# Mutating a minibinder against a DUF86 protein

The target is a DUF86 domain-containing protein from Methylobacterium.

Target sequence: MPFPPSERERAACADMIANAERVARFVAGFTLETFEADERTHFAVVRCLEIISEASRRLSAETRARYPDVPWRQIADAGSVYRHSYHRVTLDIVWLTVHHELPVLVAACRAELDRAPDS

Starting binder sequence: SREATKQYFLRVHKRIFPSLKKLDLEDREKLLDIFKGVFATFLRAMDADKEVKRKFNEREAELKASE

Folding the sequences together gives this model.
């Protein structure tokens, strides 16, 4: 890894925020029904979620423990699940993730970026 | 609104659980696990609403019993 651990975690938080913001733009103006019908938007959103999933794996257990309301294990697992187990029902879960999980994740990532370094 | 969000969730999980049942067991377990993460964040936002939690648990139990 070319980055020091603290830079790696800050970059991971930035990646998660940037991709969550992309998702928000991609789904702006959609309903669940129009989202289900728009294949291009599905792929764009899912790709962003895969990036978020991988970025979350770059956080230490200590960092994740600071934000216990975030379902870190499920987020970290989701990228592989989408690659290997993508089904019609996955769209319903993705829609809920975007609207109910990503805001919690973003708040945690912003709090981590605003946190003063201790050591 | 909180009530509208609650009714939306109750409607969506009513669709999700039968769809999970149609999947092979490996995919079902993986997708259910992802869904449980989302549900945990939703339940927190609903102040641990008892009806929301009860309906989820009921449907999860029905899914497991079908295995």
């Amino acid at each position: 890894m070319p980055f020091p651990p603290s830079e790696r975690e800050r970059a991971a938080c930035a990646d998660m925020i940037a991709n969550a913001e992309r998702v928000a733009r991609f789904v702006a103006g959609f309903t669940l029904e129009t989202f289900e019908a728009d294949e291009r938007t599905h792929f764009a959103v899912v790709r962003c979620l895969e990036i978020i999933s991988e970025a979350s794996r770059r956080l230490s257990a200590e960092t994740r423990a600071r934000y216990p309301d975030v379902p870190w294990r499920q987020i970290a697992d989701a990228g592989s699940v989408y690659r290997h187990s993508y089904h019609r029902v996955t769209l319903d879960i993705v829609w809920l993730t975007v609207h109910h999980e990503l805001p919690v994740l973003v708040a945690a990532c912003r709090a981590e970026l605003d946190r003063a370094p201790d050591s | 609104s909180r009530e509208a969000t609650k009714q939306y969730f109750l409607r969506v999980h009513k669709r999700i659980f039968p769809s999970l049942k149609k999947l092979d067991l490996e995919d079902r377990e993986k997708l259910l696990d992802i869904f449980k993460g989302v549900f945990a964040t939703f339940l927190r936002a609903m102040d641990a609403d008892k009806e929301v939690k009860r309906k989820f648990n009921e449907r999860e139990a029905e899914l497991k019993a079908s295995e």

All structures and binding effects described here are computed predictions, not measurements.

## Design 1

Problem: Binder L20, in helix 1, rests on target V89. Binder D33, in helix 2, forms a salt bridge with target R73 but lies near the like-charged D77. What does L20E/D33N do?

Solution: Predicted binding is far weaker, and the starting design remains the running best. The variant cannot be placed reliably on the target, so its contacts are unknown. A plausible cause is that glutamate puts a charge where leucine meets a nonpolar surface, although the pair does not separate the two effects.

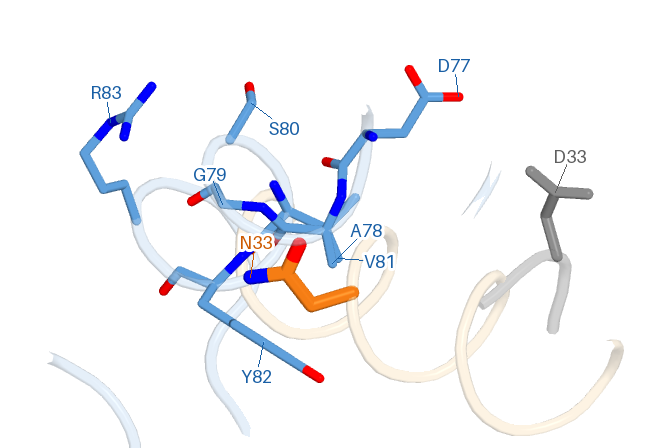
D33N, with the variant laid onto the starting pose, the old side chain gray, the new one orange and target residues D77 through R83 blue. Dashes in these pictures mark polar contacts in a single prediction; the discussion ignores those that don't recur across predictions.

## Design 2

Problem: Binder R15, in helix 1, forms salt bridges with target E36 and D92, while binder R44, in helix 2, pairs with target D69. How does R15N/R44N fare?

Solution: Predicted affinity is about the same, so the running best stays. Binder N15 has no lasting partner, N44 only grazes target D69, and binder F42 loses target H100. These salt bridges appear to add little, perhaps because water competes well for the charged groups.

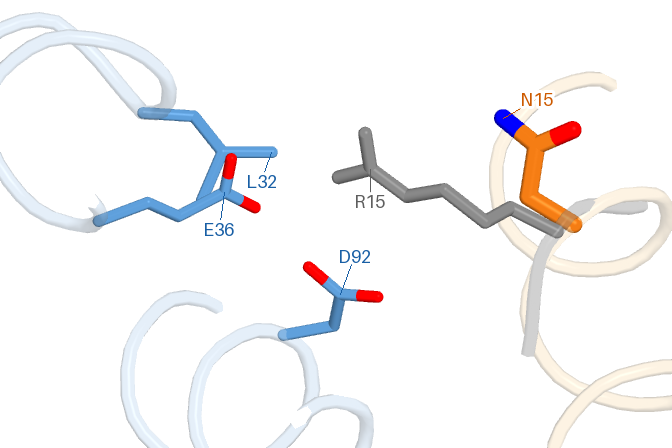
R15N beside target L32, E36 and D92.

## Design 3

Problem: In helix 2, binder D27 hydrogen-bonds to target loop residues S85 and H87. Binder T41 lies against target P71 and E101 and hydrogen-bonds to the backbone of H100. What follows from D27S/T41F?

Solution: The pair is expected to reduce affinity and is dropped. Binder S27 keeps the bond to target H87 but loses S85. Binder F41 trades the threonine's contacts for target V104, and binder F42 leaves target H100. Lost hydrogen bonds at either site could account for the decline.

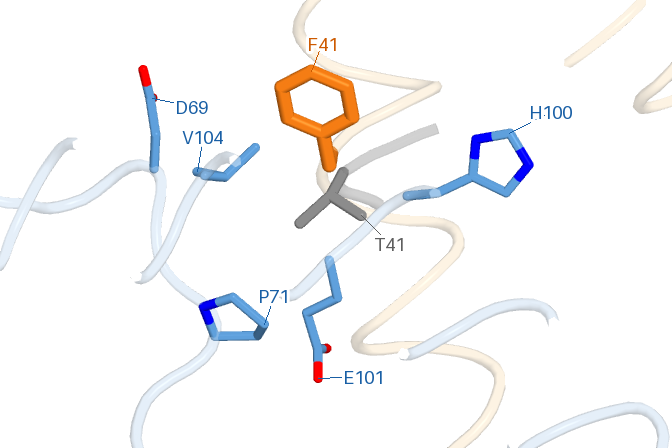
T41F among target D69, P71, H100, E101 and V104.

## Design 4

Problem: Binder S19, in helix 1, touches target V89. Binder V38, in helix 2, sits against target L96, T97 and E101, with a backbone hydrogen bond to E101. What is the effect of S19L/V38K?

Solution: Predicted affinity decreases sharply, leaving the running best in place. No dependable binding arrangement emerges. Lysine may be too long and too costly to bury in the valine's site, though the larger side chain at position 19 could also contribute.

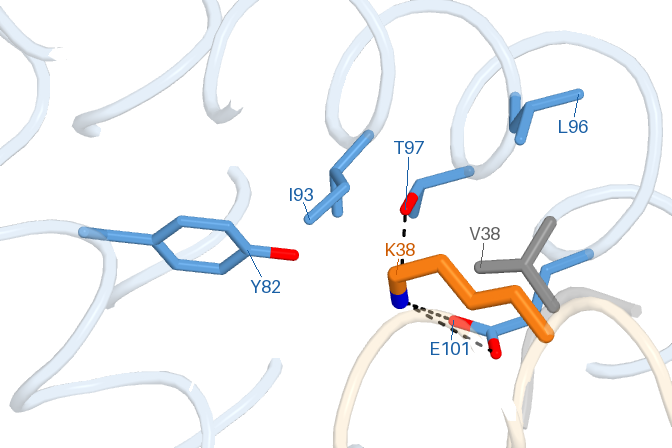
V38K with target Y82, I93, L96, T97 and E101.

## Design 5

Problem: Binder P18 lies in helix 1 and makes no persistent contact with the target. Does P18D matter?

Solution: This design is expected to be a much stronger binder and becomes the running best, carrying P18D forward. D18 has no steady target partner either, but packing shifts elsewhere. Binder Y8 gains packing against target W95 and binder I16 against target I93, while binder Y8 and F35 lose target L96. Proline lacks the backbone NH needed for helical hydrogen bonding, so replacing it may let helix 1 settle into a better shape. The contacts alone do not explain the size of the gain.

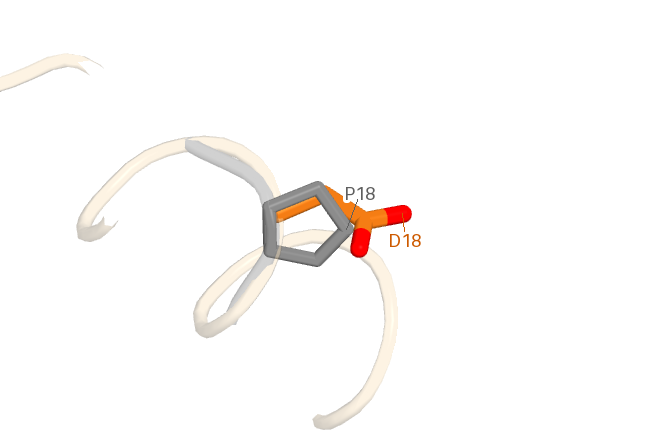
P18D, with no target residue near enough to draw.

## Design 6

Problem: In helix 2, binder I34 fits against target Q74, D77, A78 and V81, and binder V38 against target L96 and T97. How does the chemically conservative I34L/V38I compare with the running best?

Solution: It is predicted to weaken binding greatly and is not kept. Binder L34 exchanges target D77 for Y82, and binder I38 adds packing with target I93 and E101. Elsewhere, binder Y8, F9 and T41 lose packing with target W95, L96 and E101, respectively. This patch may be so closely fitted that altered branching or an extra carbon displaces neighbouring contacts.

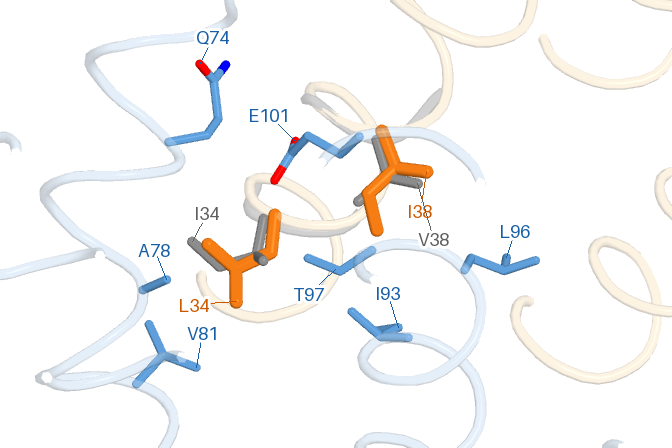
I34L/V38I against target Q74, A78, V81, I93, L96, T97 and E101.

## Design 7

Problem: Binder K53, in helix 3, has no regular target partner. What does the charge reversal K53E do?

Solution: Predicted binding is essentially unchanged, and the mutation is not adopted. E53 also stays clear of the target, which probably explains why its charge matters little.

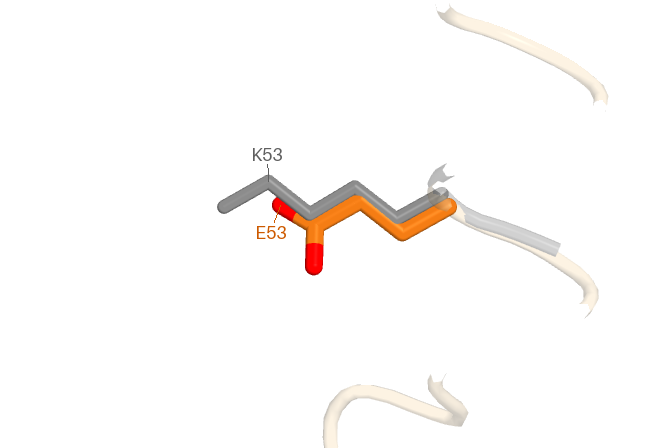
K53E, with no target residue close enough to show.

## Design 8

Problem: Binder R44, in helix 2, lies against target loop residue D69 and forms a salt bridge with it. What happens with R44A?

Solution: Expected affinity holds level, and the running best keeps R44. Alanine loses the contact with target D69, while binder L31 picks up target H87. As in design 2, this peripheral salt bridge seems dispensable.

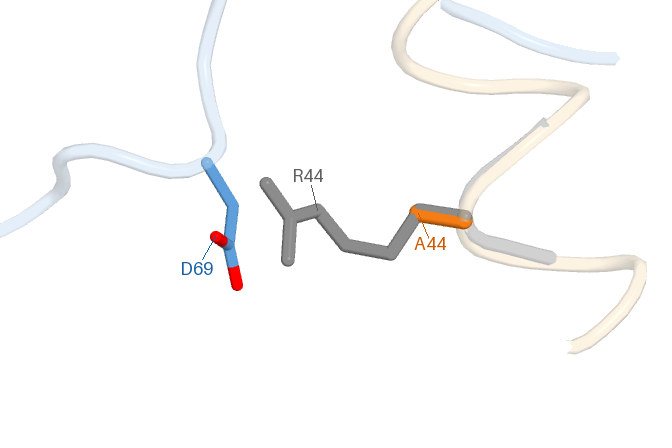
R44A next to target D69.

## Design 9

Problem: Binder D33, in helix 2, sits near both the positive R73 and the negative D77 of the target. What is the result of D33S?

Solution: There is no clear change in predicted affinity, so D33 stays. Serine only brushes target R73 and Q74. Removing an attraction and a repulsion together may roughly cancel out. This tolerance also points toward L20E as the likelier problem in design 1, although serine and asparagine need not behave alike.

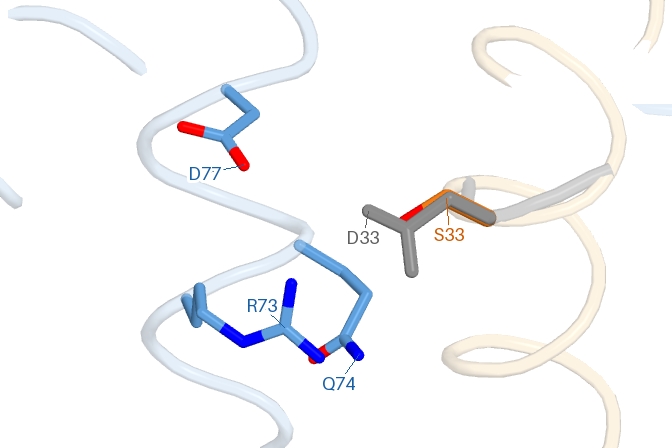
D33S facing target R73, Q74 and D77.

## Design 10

Problem: In helix 1 of the running best, binder F9 contacts target L96 and binder S19 contacts target V89. How does F9I/S19I perform?

Solution: It is expected to be a far weaker binder and is set aside. Binder I9 meets target H100 instead of L96, binder I19 still touches target V89, and binder Y8 loses its packing with target W95. Losing the aromatic ring may loosen the fit. Crowding at position 19 is also possible and would agree with design 4, but neither design isolates it.

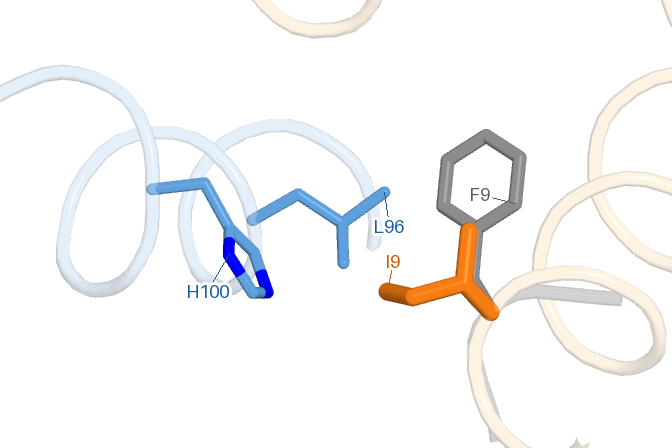
F9I near target L96 and H100.

## Design 11

Problem: In helix 2, binder G37 lightly touches target P71, Q74 and E101. Its neighbour V38 contacts target L96 and T97 and makes a backbone hydrogen bond to E101. What does G37M/V38M do?

Solution: Predicted affinity decreases steeply, and the running best stands. Binder M37 lies on target P71 and Q74, while binder M38 contacts target I93 and T97 without the bond to E101. Helix 1 rearranges too: binder T5 and Y8 gain contacts, but F9 and V12 lose target L96, and I16 loses target I93. The long side chains may prevent helix 2 from seating closely.

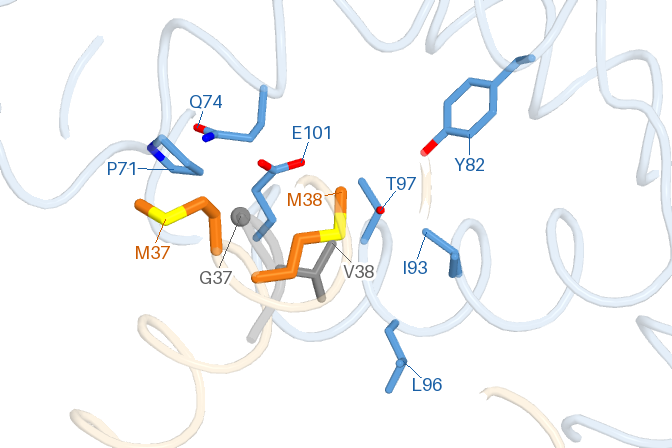
G37M/V38M amid target P71, Q74, Y82, I93, L96, T97 and E101.

## Design 12

Problem: In helix 1, binder Y8 rests against target L32 and W95 and hydrogen-bonds to W95. Binder H13 has no sustained target contact. What comes of Y8E/H13M?

Solution: Predicted affinity increases, and both mutations join P18D in the running best. Neither new residue contacts the target steadily. Instead, binder R11 gains a salt bridge with target E33, and binder F9 and L31 reach target H100 and H87, respectively. Binder T41 gives up target P71, H100 and E101. Glutamate and methionine both favor helices, so the benefit may come from a steadier or repositioned helix 1, but it cannot be assigned to either mutation alone.

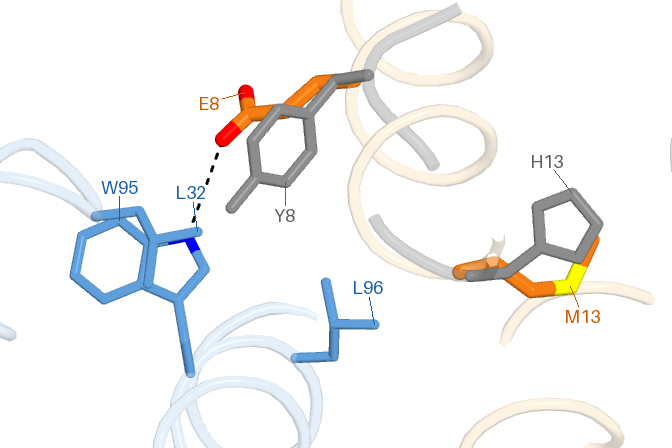
Y8E/H13M with target L32, W95 and L96.

## Design 13

Problem: Binder A4, early in helix 1, and E67, at the chain's end, both lack stable target contacts. Does A4E/E67Q alter predicted binding?

Solution: Predicted binding stays much the same, and neither mutation is retained. Both positions remain off the interface, where these charge changes probably have little influence.

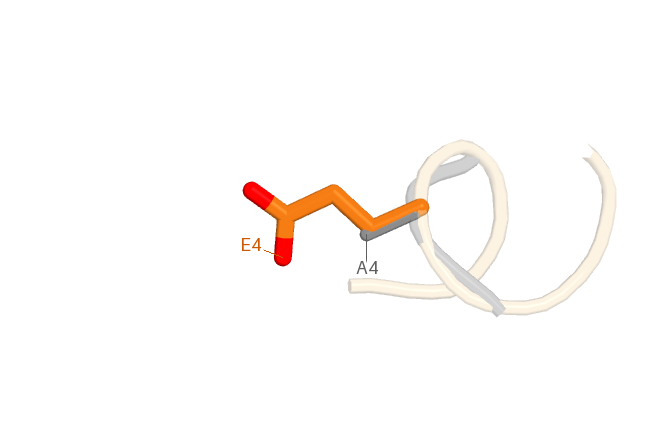
A4E, with no target residue within drawing distance.

## Design 14

Problem: Binder G37, in helix 2, only skims target P71, Q74 and E101. What happens when G37I adds a branched side chain?

Solution: The mutation is predicted to weaken binding, so glycine stays. Isoleucine contacts target P71 and Q74, but binder L31 loses target V81 and binder D33 loses its salt bridge with target R73. New contacts from binder R15 and F35 do not compensate. The likely reading is that glycine allows a close approach that added bulk disturbs.

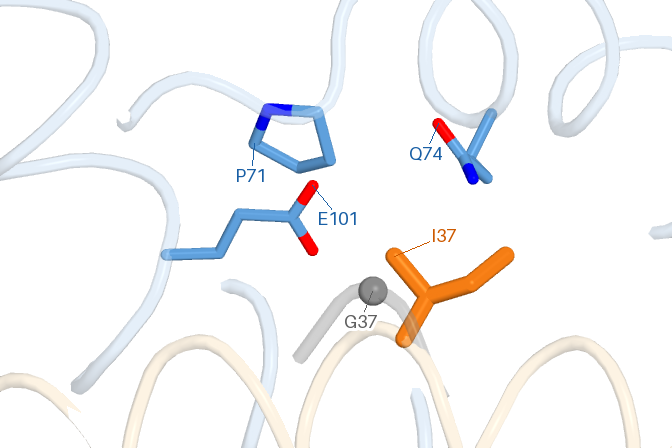
G37I beside target P71, Q74 and E101.

## Design 15

Problem: Binder T41, in helix 2, now rests on target V104, while the terminal binder residue E67 has no steady partner. How does T41I/E67Q fare?

Solution: Expected affinity is comparable, and the running best is unchanged. Binder I41 touches target P71 and E101 as well as V104, and binder Q67 stays free. Binder V38 swaps its backbone hydrogen bond to target E101 for packing, and binder L31 loses target H87. Gains and losses may offset each other.

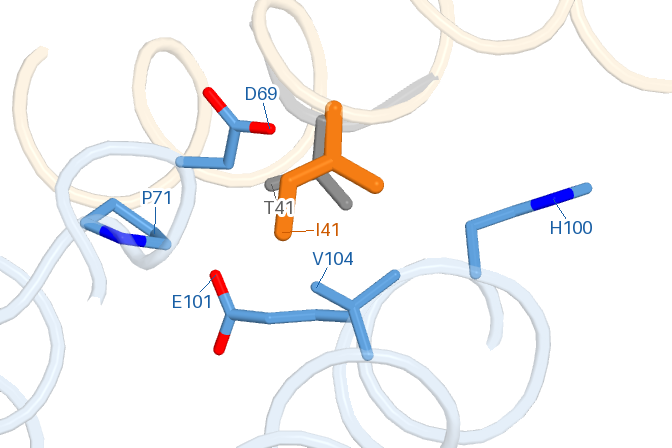
T41I among target D69, P71, H100, E101 and V104.

## Design 16

Problem: Binder L23, in the loop between helices 1 and 2, leans on target H87. Binder G37 makes glancing contact with target P71, Q74 and E101. What is the effect of L23T/G37L?

Solution: Predicted binding is much weaker, and the pair is discarded. Binder T23 scarcely reaches target H87 and V89, and binder L37 contacts target Q74. Binder R15 and L20 gain contacts, but K30 and L31 lose target V81, and D33 loses its salt bridge with target R73. The resemblance to design 14 suggests that bulk at position 37 again shifts helix 2, possibly compounded by the weakened loop contact.

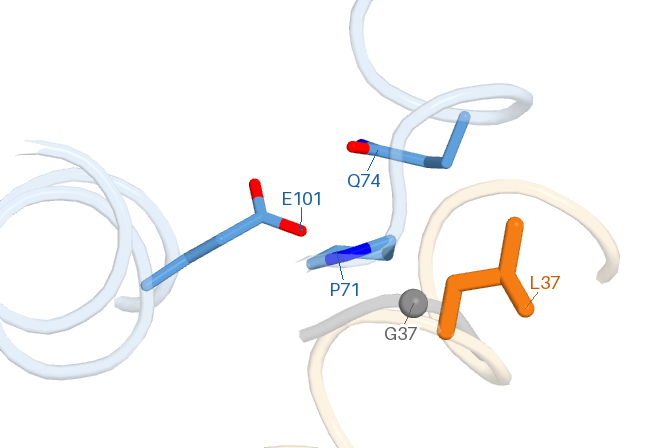
G37L near target P71, Q74 and E101.

## What this target wants from a binder

The overall best is design 12, which carries Y8E/H13M/P18D. Its interface is confidently modelled, and its predicted binding is far stronger than that of the start.

Final binder sequence: SREATKQEFLRVMKRIFDSLKKLDLEDREKLLDIFKGVFATFLRAMDADKEVKRKFNEREAELKASE

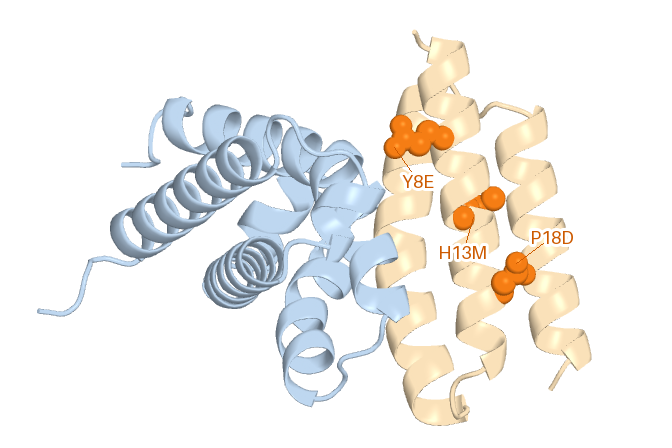
The final complex, with the target pale blue, the binder pale orange and the side chains of Y8E/H13M/P18D as orange spheres.

The predictions favor a closely fitted nonpolar face on binder helices 1 and 2. Binder F9, V12 and I16 cover the target surface around V89, I93 and L96, while binder L31, I34, F35 and V38 cover target A78, V81, I93, L96 and T97. At the target's loop, the best design keeps a nonpolar binder L23 against H87 and a hydrogen-bonding binder D27 against S85 and H87.

The predictions also favor glycine at binder position 37 and, on the evidence of paired mutations only, a small serine at 19, isoleucine at 34 and a compact valine at 38. They disfavor added bulk at 19, 37 and 38, even when it creates contacts, and designs with charge at 20 or 38 fare poorly. The salt bridges of binder R15, D33 and R44 appear optional, and position 41 accepts threonine or isoleucine.

Both predicted gains come from helix 1, through new residues with no steady target contact. The favored binder therefore keeps its packing core, avoids proline at 18, and carries aspartate there along with glutamate at 8 and methionine at 13.